# Minibinder variants against a Fluviispira CheW-like domain-containing protein

Target sequence: MNNINKLFSNQNTSLTNLKIQSEVATIEYCTLVKLSINNMHYALDIKHVHEIVDAIEIAPYPEKIKNHLGIINIRGKILPVIEIEECKNKKKKDKEKIVAIAFSNNNLFTLKCDKVQKYLYEKNALVPGQIINLNNVPTYFLDEEEFNTLMRSLI

Starting binder sequence: GMTLEEAKKELKKEFEEEKERARKQGLDPEENKKQLLFAVFLRVARREGDIELIKKAYIEILNQ

Computed backbone of the complex, before any changes:
Amino acid sequence: MNNINKLFSNQNTSLTNLKIQSEVATIEYCTLVKLSINNMHYALDIKHVHEIVDAIEIAPYPEKIKNHLGIINIRGKILPVIEIEECKNKKKKDKEKIVAIAFSNNNLFTLKCDKVQKYLYEKNALVPGQIINLNNVPTYFLDEEEFNTLMRSLI
Amino acid sequence: GMTLEEAKKELKKEFEEEKERARKQGLDPEENKKQLLFAVFLRVARREGDIELIKKAYIEILNQ
Repeated sequence: MNNINKLFSNQNTSLTNLKIQSEVATIEYCTLVKLSINNMHYALDIKHVHEIVDAIEIAPYPEKIKNHLGIINIRGKILPVIEIEECKNKKKKDKEKIVAIAFSNNNLFTLKCDKVQKYLYEKNALVPGQIINLNNVPTYFLDEEEFNTLMRSLI
Repeated sequence: GMTLEEAKKELKKEFEEEKERARKQGLDPEENKKQLLFAVFLRVARREGDIELIKKAYIEILNQ
């Protein structure tokens, strides 16, 4: 009996140390890129953003295609430019951006955005498909599945 | 499968829950209805799998 009690006493010290370590765990952050498009706001992890360029000449298709603004050349790649929400009364805005997004290496999408901003956000508070509050602006968090659903909804 | 009227009912139910979630985050649901309803549309469309049905229901709710 006495040797067992000694073992439990040593285990209690070890368990106390483990408890202390878990209580000071570091909060993990990620950088979100917020895309503003016709008063709608979306966010994704910056690791999926391959390029942000100023909106410049977009070559139109010969025929109008829904949600497609045309094509752009980004460093030799010919990519379609997608407009998530069509707005019929839009004025051309200075400082519009085209954001190149890929969740996998084989599918690169480009979106025209009215504004692009970056935020640090607590990683554990992110829930795909739910609204998050970024500086009092409701923002839809996109992972790969939510982004794919968004793209499919445009067809 | 789900009917158009069932899809509209599901979207309306989810929208009420989304408004409450927005309130808990300090967002005003009445100032942000379009963003919240769109979020609900995408979530339900992903869950149900029939994007065209849920999109039609969403559009009809917007036009009411």

All structures and binding outcomes here are computed predictions, not measurements.

## 1. p.Arg46Lys

For the p.Arg46Lys variant, binding is predicted to improve over the starting design. In binder helix 2, Arg46 lies against target Glu145, Glu146 and Thr149, forming a salt bridge with Glu146. Lysine keeps the positive charge and pairs with both glutamates, which may explain the gain. This variant becomes the current lead.

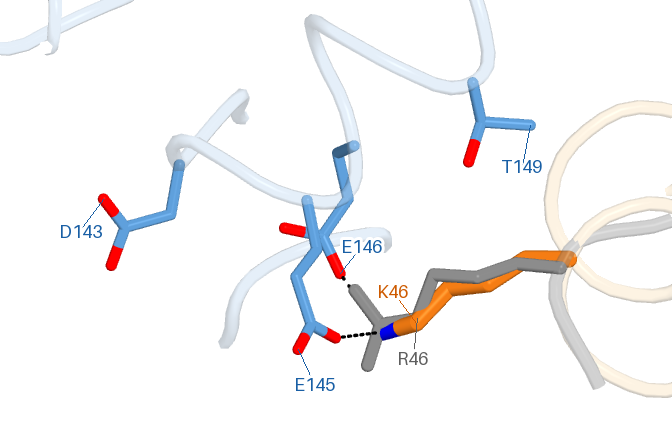
Binder p.Arg46Lys (old side chain gray, new orange) beside target Asp143, Glu145, Glu146 and Thr149 (blue). In every panel, a dashed line is a polar contact in that particular model; some don't hold up in repeat predictions, and the text doesn't count them.

## 2. p.Lys12Arg

The predicted verdict on p.Lys12Arg is essentially unchanged binding. Neither side chain at this helix 1 position makes lasting contact with the target, and the charge is conserved. The current lead keeps Lys12.

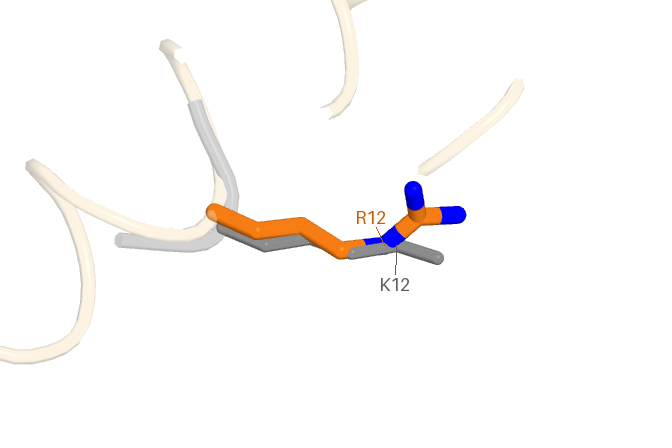
Binder p.Lys12Arg, with no target residue near enough to draw.

## 3. p.Asn32Met

The p.Asn32Met mutation is expected to weaken binding sharply. Asn32, in binder helix 2, rests against target Pro138. With the longer, nonpolar methionine, the binder cannot be placed reliably on the target, so there are no new contacts to explain the loss. Asn32 stays.

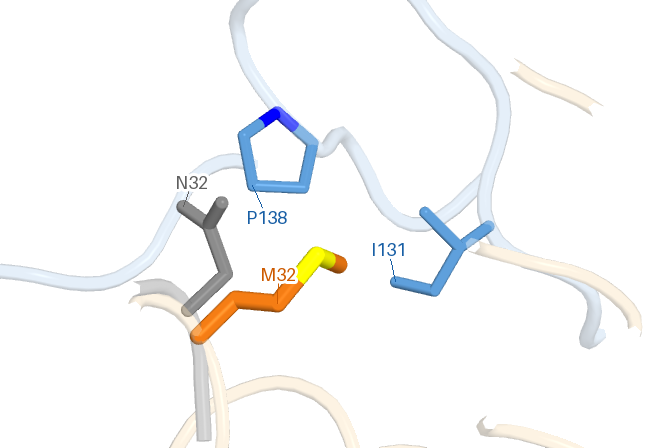
Binder p.Asn32Met beside target Ile131 and Pro138.

## 4. p.Glu18Arg/p.Arg21Gln

For the p.Glu18Arg/p.Arg21Gln variant, modelled binding is far worse. In binder helix 1, Glu18 only grazes target Ile131, and Arg21 grazes target Gln130. The pair reverses one charge and removes another, leaving no dependable model of the complex. Such faint contacts do not explain the drop, and neither mutation can be blamed individually. Both are discarded.

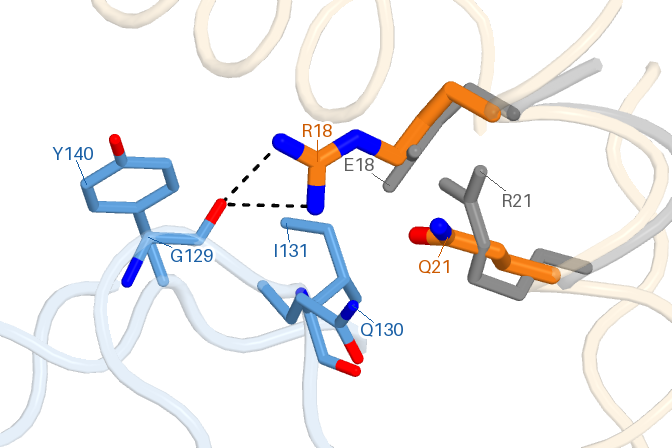
Binder p.Glu18Arg/p.Arg21Gln beside target Gly129, Gln130, Ile131 and Tyr140.

## 5. p.Glu52Pro

The computed verdict on p.Glu52Pro is improved binding. Glu52, in binder helix 3, brushes target Ile155, while proline has no persistent target contact. The contacts therefore do not account for the gain. Proline's rigid backbone can suit a helix's first turn, so an effect on the binder's own shape is possible. Pro52 joins the current lead.

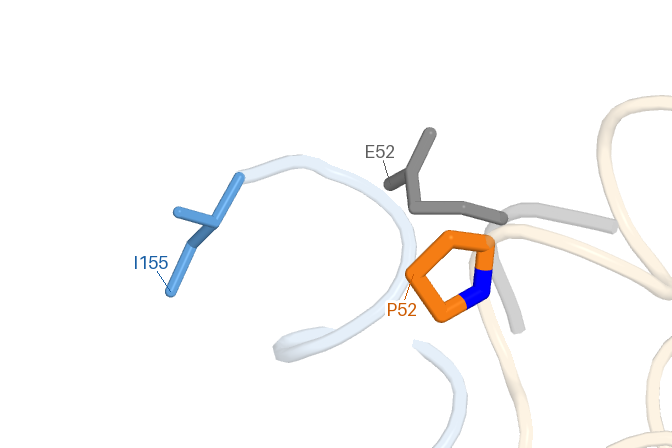
Binder p.Glu52Pro beside target Ile155.

## 6. p.Leu42Met

The p.Leu42Met mutation is expected to improve binding. Leu42, in binder helix 2, sits against target Tyr140, Thr149 and Leu150. Methionine keeps all three and also reaches target Glu146.

Nearby, binder Gln35, Phe38 and Lys46 gain packing against target His41, Tyr140 and Glu146, respectively, although binder Arg43 loses its hydrogen bond to the target Gly129 backbone. A flexible, unbranched nonpolar chain may let the helix settle more closely. Met42 is carried forward.

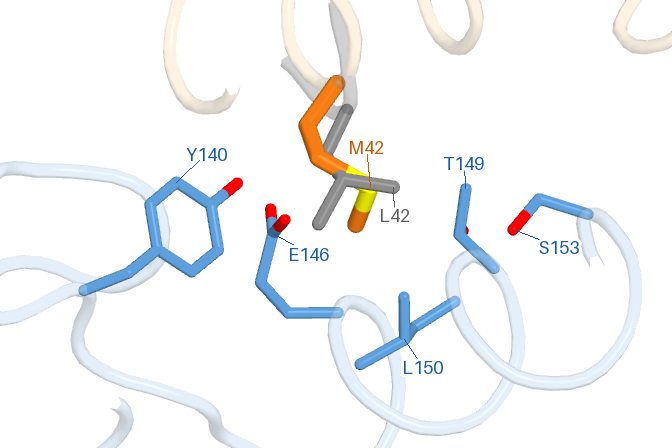
Binder p.Leu42Met among target Tyr140, Glu146, Thr149, Leu150 and Ser153.

## 7. p.Glu17Lys

For the p.Glu17Lys variant, predicted binding is about the same. The mutation reverses a charge in binder helix 1, but neither residue engages the target consistently, which probably explains the indifference. Glu17 remains.

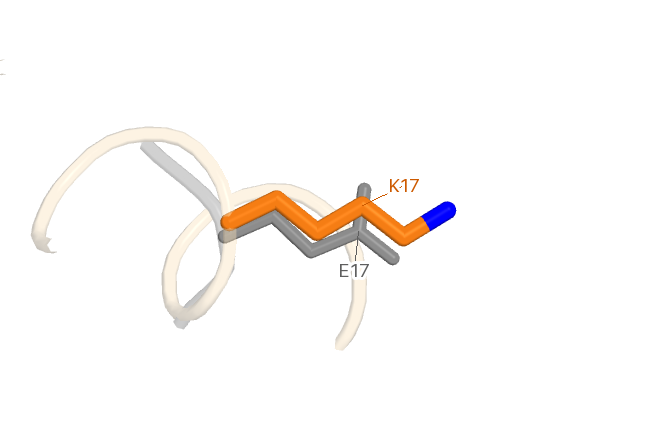
Binder p.Glu17Lys, with no target residue within drawing range.

## 8. p.Ile51Leu

The modelled verdict on p.Ile51Leu is little change in binding. Ile51, in binder helix 3, touches target Ser153. Leucine touches both Ser153 and target Arg152, while binder Lys46 loses contact with target Thr149. These equally sized nonpolar side chains appear interchangeable here, and the current lead retains Ile51.

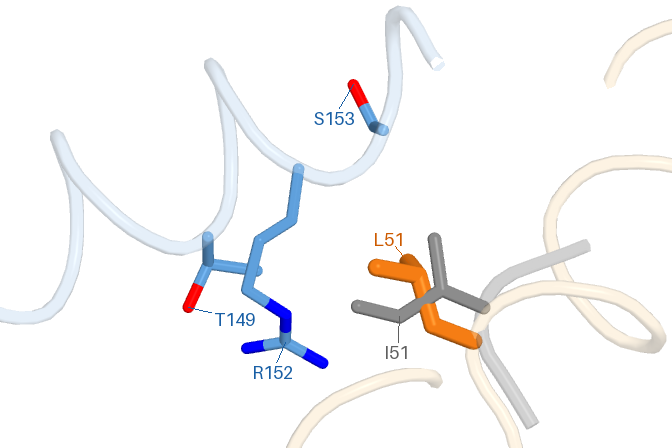
Binder p.Ile51Leu beside target Thr149, Arg152 and Ser153.

## 9. p.Gln25Met/p.Leu27Phe

The p.Gln25Met/p.Leu27Phe pair is expected to improve binding. Gln25, in binder helix 1, hydrogen-bonds to the target Ile131 backbone and, through its own backbone, to target Asn133. Methionine trades these bonds for packing along target Ile131, Ile132 and Asn133. In the adjoining binder loop, Leu27 meets target Asn133, Asn136 and Pro138, and phenylalanine adds target Val137.

Broader nonpolar coverage of these target strands plausibly helps, though the credit cannot be divided between the mutations. Both enter the current lead.

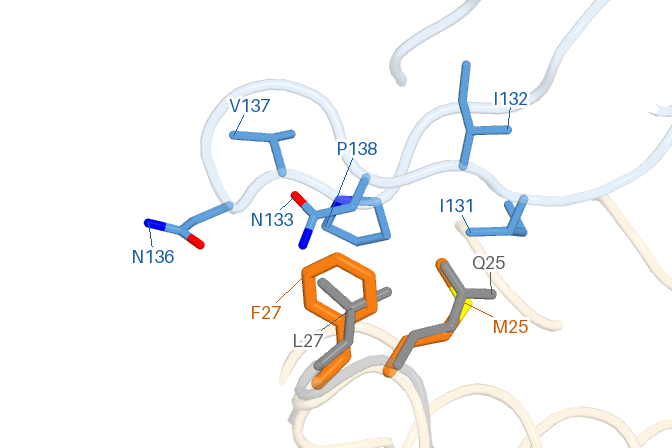
Binder p.Gln25Met/p.Leu27Phe beside target Ile131, Ile132, Asn133, Asn136, Val137 and Pro138.

## 10. p.Met25Ile

For the p.Met25Ile variant, computed binding is much the same. Isoleucine still covers target Ile131 and Ile132, and a hydrogen bond from its backbone replaces the packing against target Asn133. The site seems to accept either a straight or a branched nonpolar chain. Met25 stays.

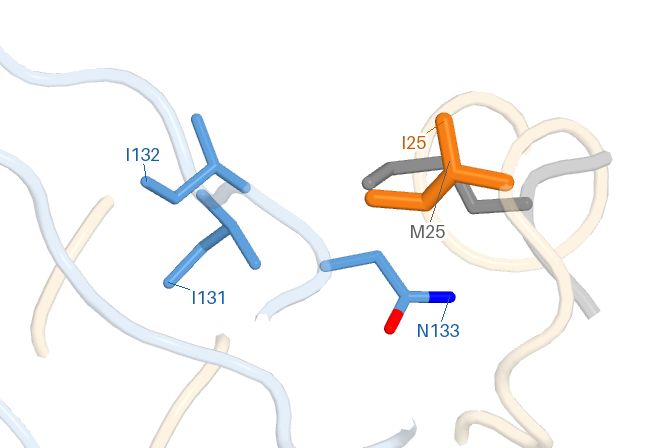
Binder p.Met25Ile beside target Ile131, Ile132 and Asn133.

## 11. p.Met42Arg

The predicted verdict on p.Met42Arg is reduced binding. Arginine still meets target Tyr140 and Leu150, and forms a salt bridge and a hydrogen bond to the backbone at target Glu146, but it gives up target Thr149. Binder Phe41 also loses target Ser153, and binder Lys46 no longer packs against target Glu145 and Glu146.

The new polar bonds apparently cannot repay the cost of putting a charge in a partly nonpolar site and disturbing its neighbors. Met42 is retained.

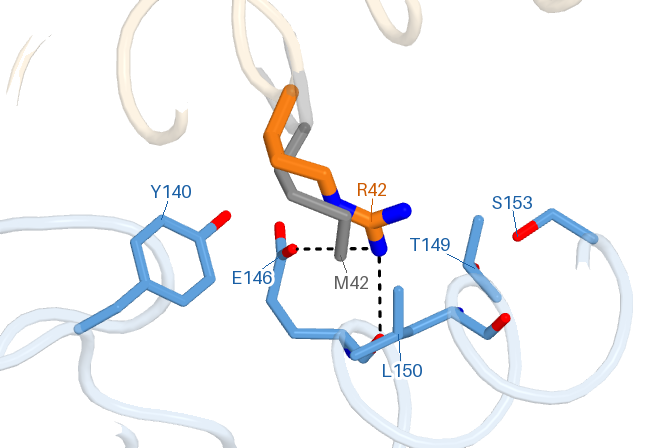
Binder p.Met42Arg among target Tyr140, Glu146, Thr149, Leu150 and Ser153.

## 12. p.Phe38Ala

The p.Phe38Ala mutation is expected to weaken binding severely. From binder helix 2, the Phe38 ring nestles among target Met40, Tyr42, Tyr140 and Leu150. Alanine scarcely reaches Met40 and probably leaves this hydrophobic pocket empty. Binder Lys46 also loses target Thr149, and a restored hydrogen bond from binder Arg43 to the target Gly129 backbone does not compensate. Phe38 stays.

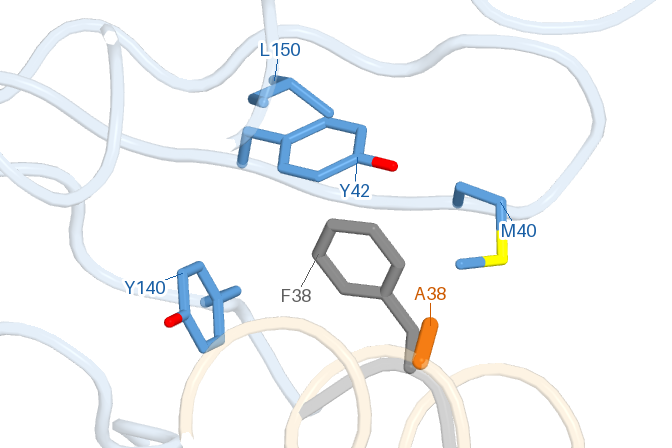
Binder p.Phe38Ala among target Met40, Tyr42, Tyr140 and Leu150.

## 13. p.Phe27Ala/p.Asn32Phe

For the p.Phe27Ala/p.Asn32Phe variant, modelled binding is worse. Alanine at binder position 27 keeps target Pro138 but abandons target Asn133, Asn136 and Val137. Binder Phe32 meets only Pro138, as asparagine does, and binder Met25 now touches that proline too.

Lost loop coverage is a plausible cause, but the two mutations are not separated here. Because Phe32 still yields a modelled interface, bulk alone is unlikely to explain the earlier p.Asn32Met result. Neither mutation is kept.

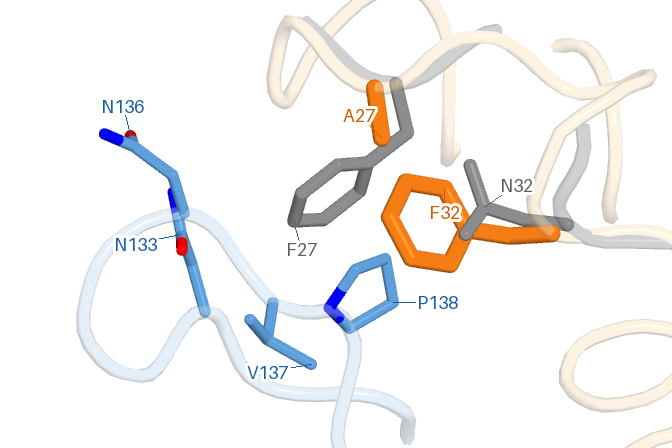
Binder p.Phe27Ala/p.Asn32Phe beside target Asn133, Asn136, Val137 and Pro138.

## 14. p.Arg43Ala/p.Lys55Arg

The computed verdict on p.Arg43Ala/p.Lys55Arg is roughly unchanged binding. Arg43, in binder helix 2, only skims target Gly129, and alanine has no lasting contact. Lys55, in binder helix 3, hydrogen-bonds to the target Ser153 backbone but lies near the like charge of target Lys66. Arg55 simply leans on Ser153, with neither the bond nor that close approach. Small effects may cancel, and the current lead is unchanged.

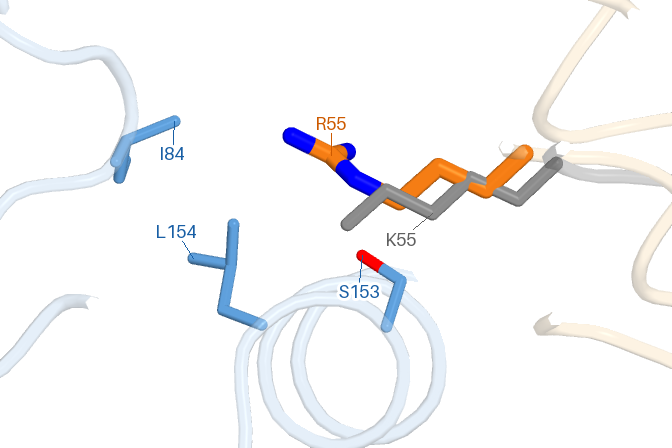
Binder p.Lys55Arg beside target Ile84, Ser153 and Leu154.

## 15. p.Ala39Ile

The p.Ala39Ile mutation is expected to weaken binding greatly. Ala39, in binder helix 2, fits against target Ile131 and Tyr140. Isoleucine meets the same pair, but binder Met25 loses target Ile132, and binder Gln35 loses target Ile131 and Pro138. The larger, branched side chain seems to wedge the surfaces apart. Ala39 remains.

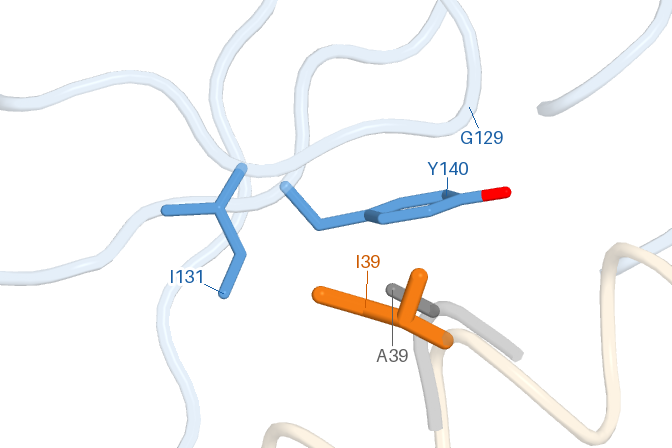
Binder p.Ala39Ile beside target Gly129, Ile131 and Tyr140.

## 16. p.Phe27Ser

For the p.Phe27Ser variant, predicted binding is far worse. Where the binder's ring spans target Asn133, Asn136, Val137 and Pro138, the small, polar serine only grazes Asn133 and Pro138. Binder Met25 also loses target Ile132. This single mutation suggests that the loop needs a large nonpolar side chain, consistent with the loss in the Ala27 double variant. Phe27 stays.

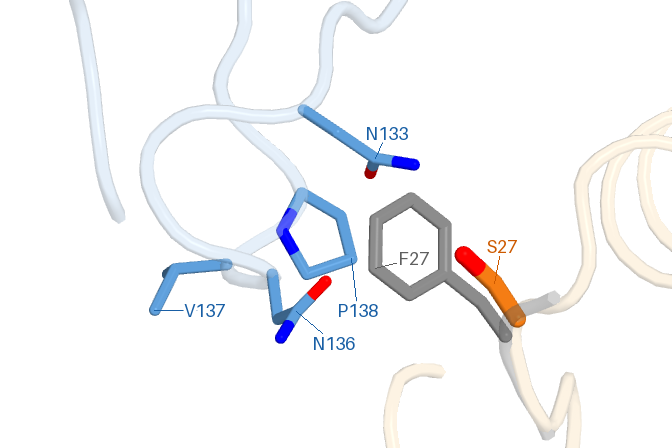
Binder p.Phe27Ser beside target Asn133, Asn136, Val137 and Pro138.

## The resulting design

The best design is the variant 9 lead, carrying p.Gln25Met/p.Leu27Phe/p.Leu42Met/p.Arg46Lys/p.Glu52Pro. It is predicted to bind far better than the starting design, and its interface is modelled with confidence.

Final binder sequence: GMTLEEAKKELKKEFEEEKERARKMGFDPEENKKQLLFAVFMRVAKREGDIPLIKKAYIEILNQ

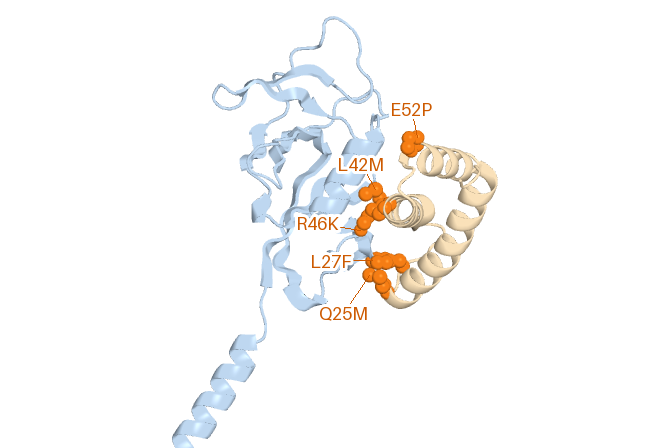
The final complex, with the target pale blue, the binder pale orange and side chains that differ from the start as orange spheres.

## What the predictions favor

The predictions favor a nonpolar core on binder helix 2, with each side chain sized to its site. Position 38 suits a large ring among target Met40, Tyr42, Tyr140 and Leu150, whereas position 39 needs to stay small against target Ile131 and Tyr140. Position 42 prefers flexible, uncharged methionine to leucine or arginine.

On the target strands from Ile131 to Pro138, the favored pairing is methionine or isoleucine at binder position 25 with phenylalanine at 27. Asparagine remains the safest choice at binder position 32.

Polar contacts border this core. Binder position 46 favors lysine beside target Glu145 and Glu146. Binder Lys34 pairs with target Glu85, and binder Gln35 hydrogen-bonds to the target His41 backbone, though neither is varied here. Binder Pro52 is favored without a lasting contact, while positions 12, 17 and 51 tolerate the substitutions tried.

The predictions argue against shrinking binder positions 27 or 38, enlarging 39, charging 42, placing methionine at 32, or combining Arg18 with Gln21.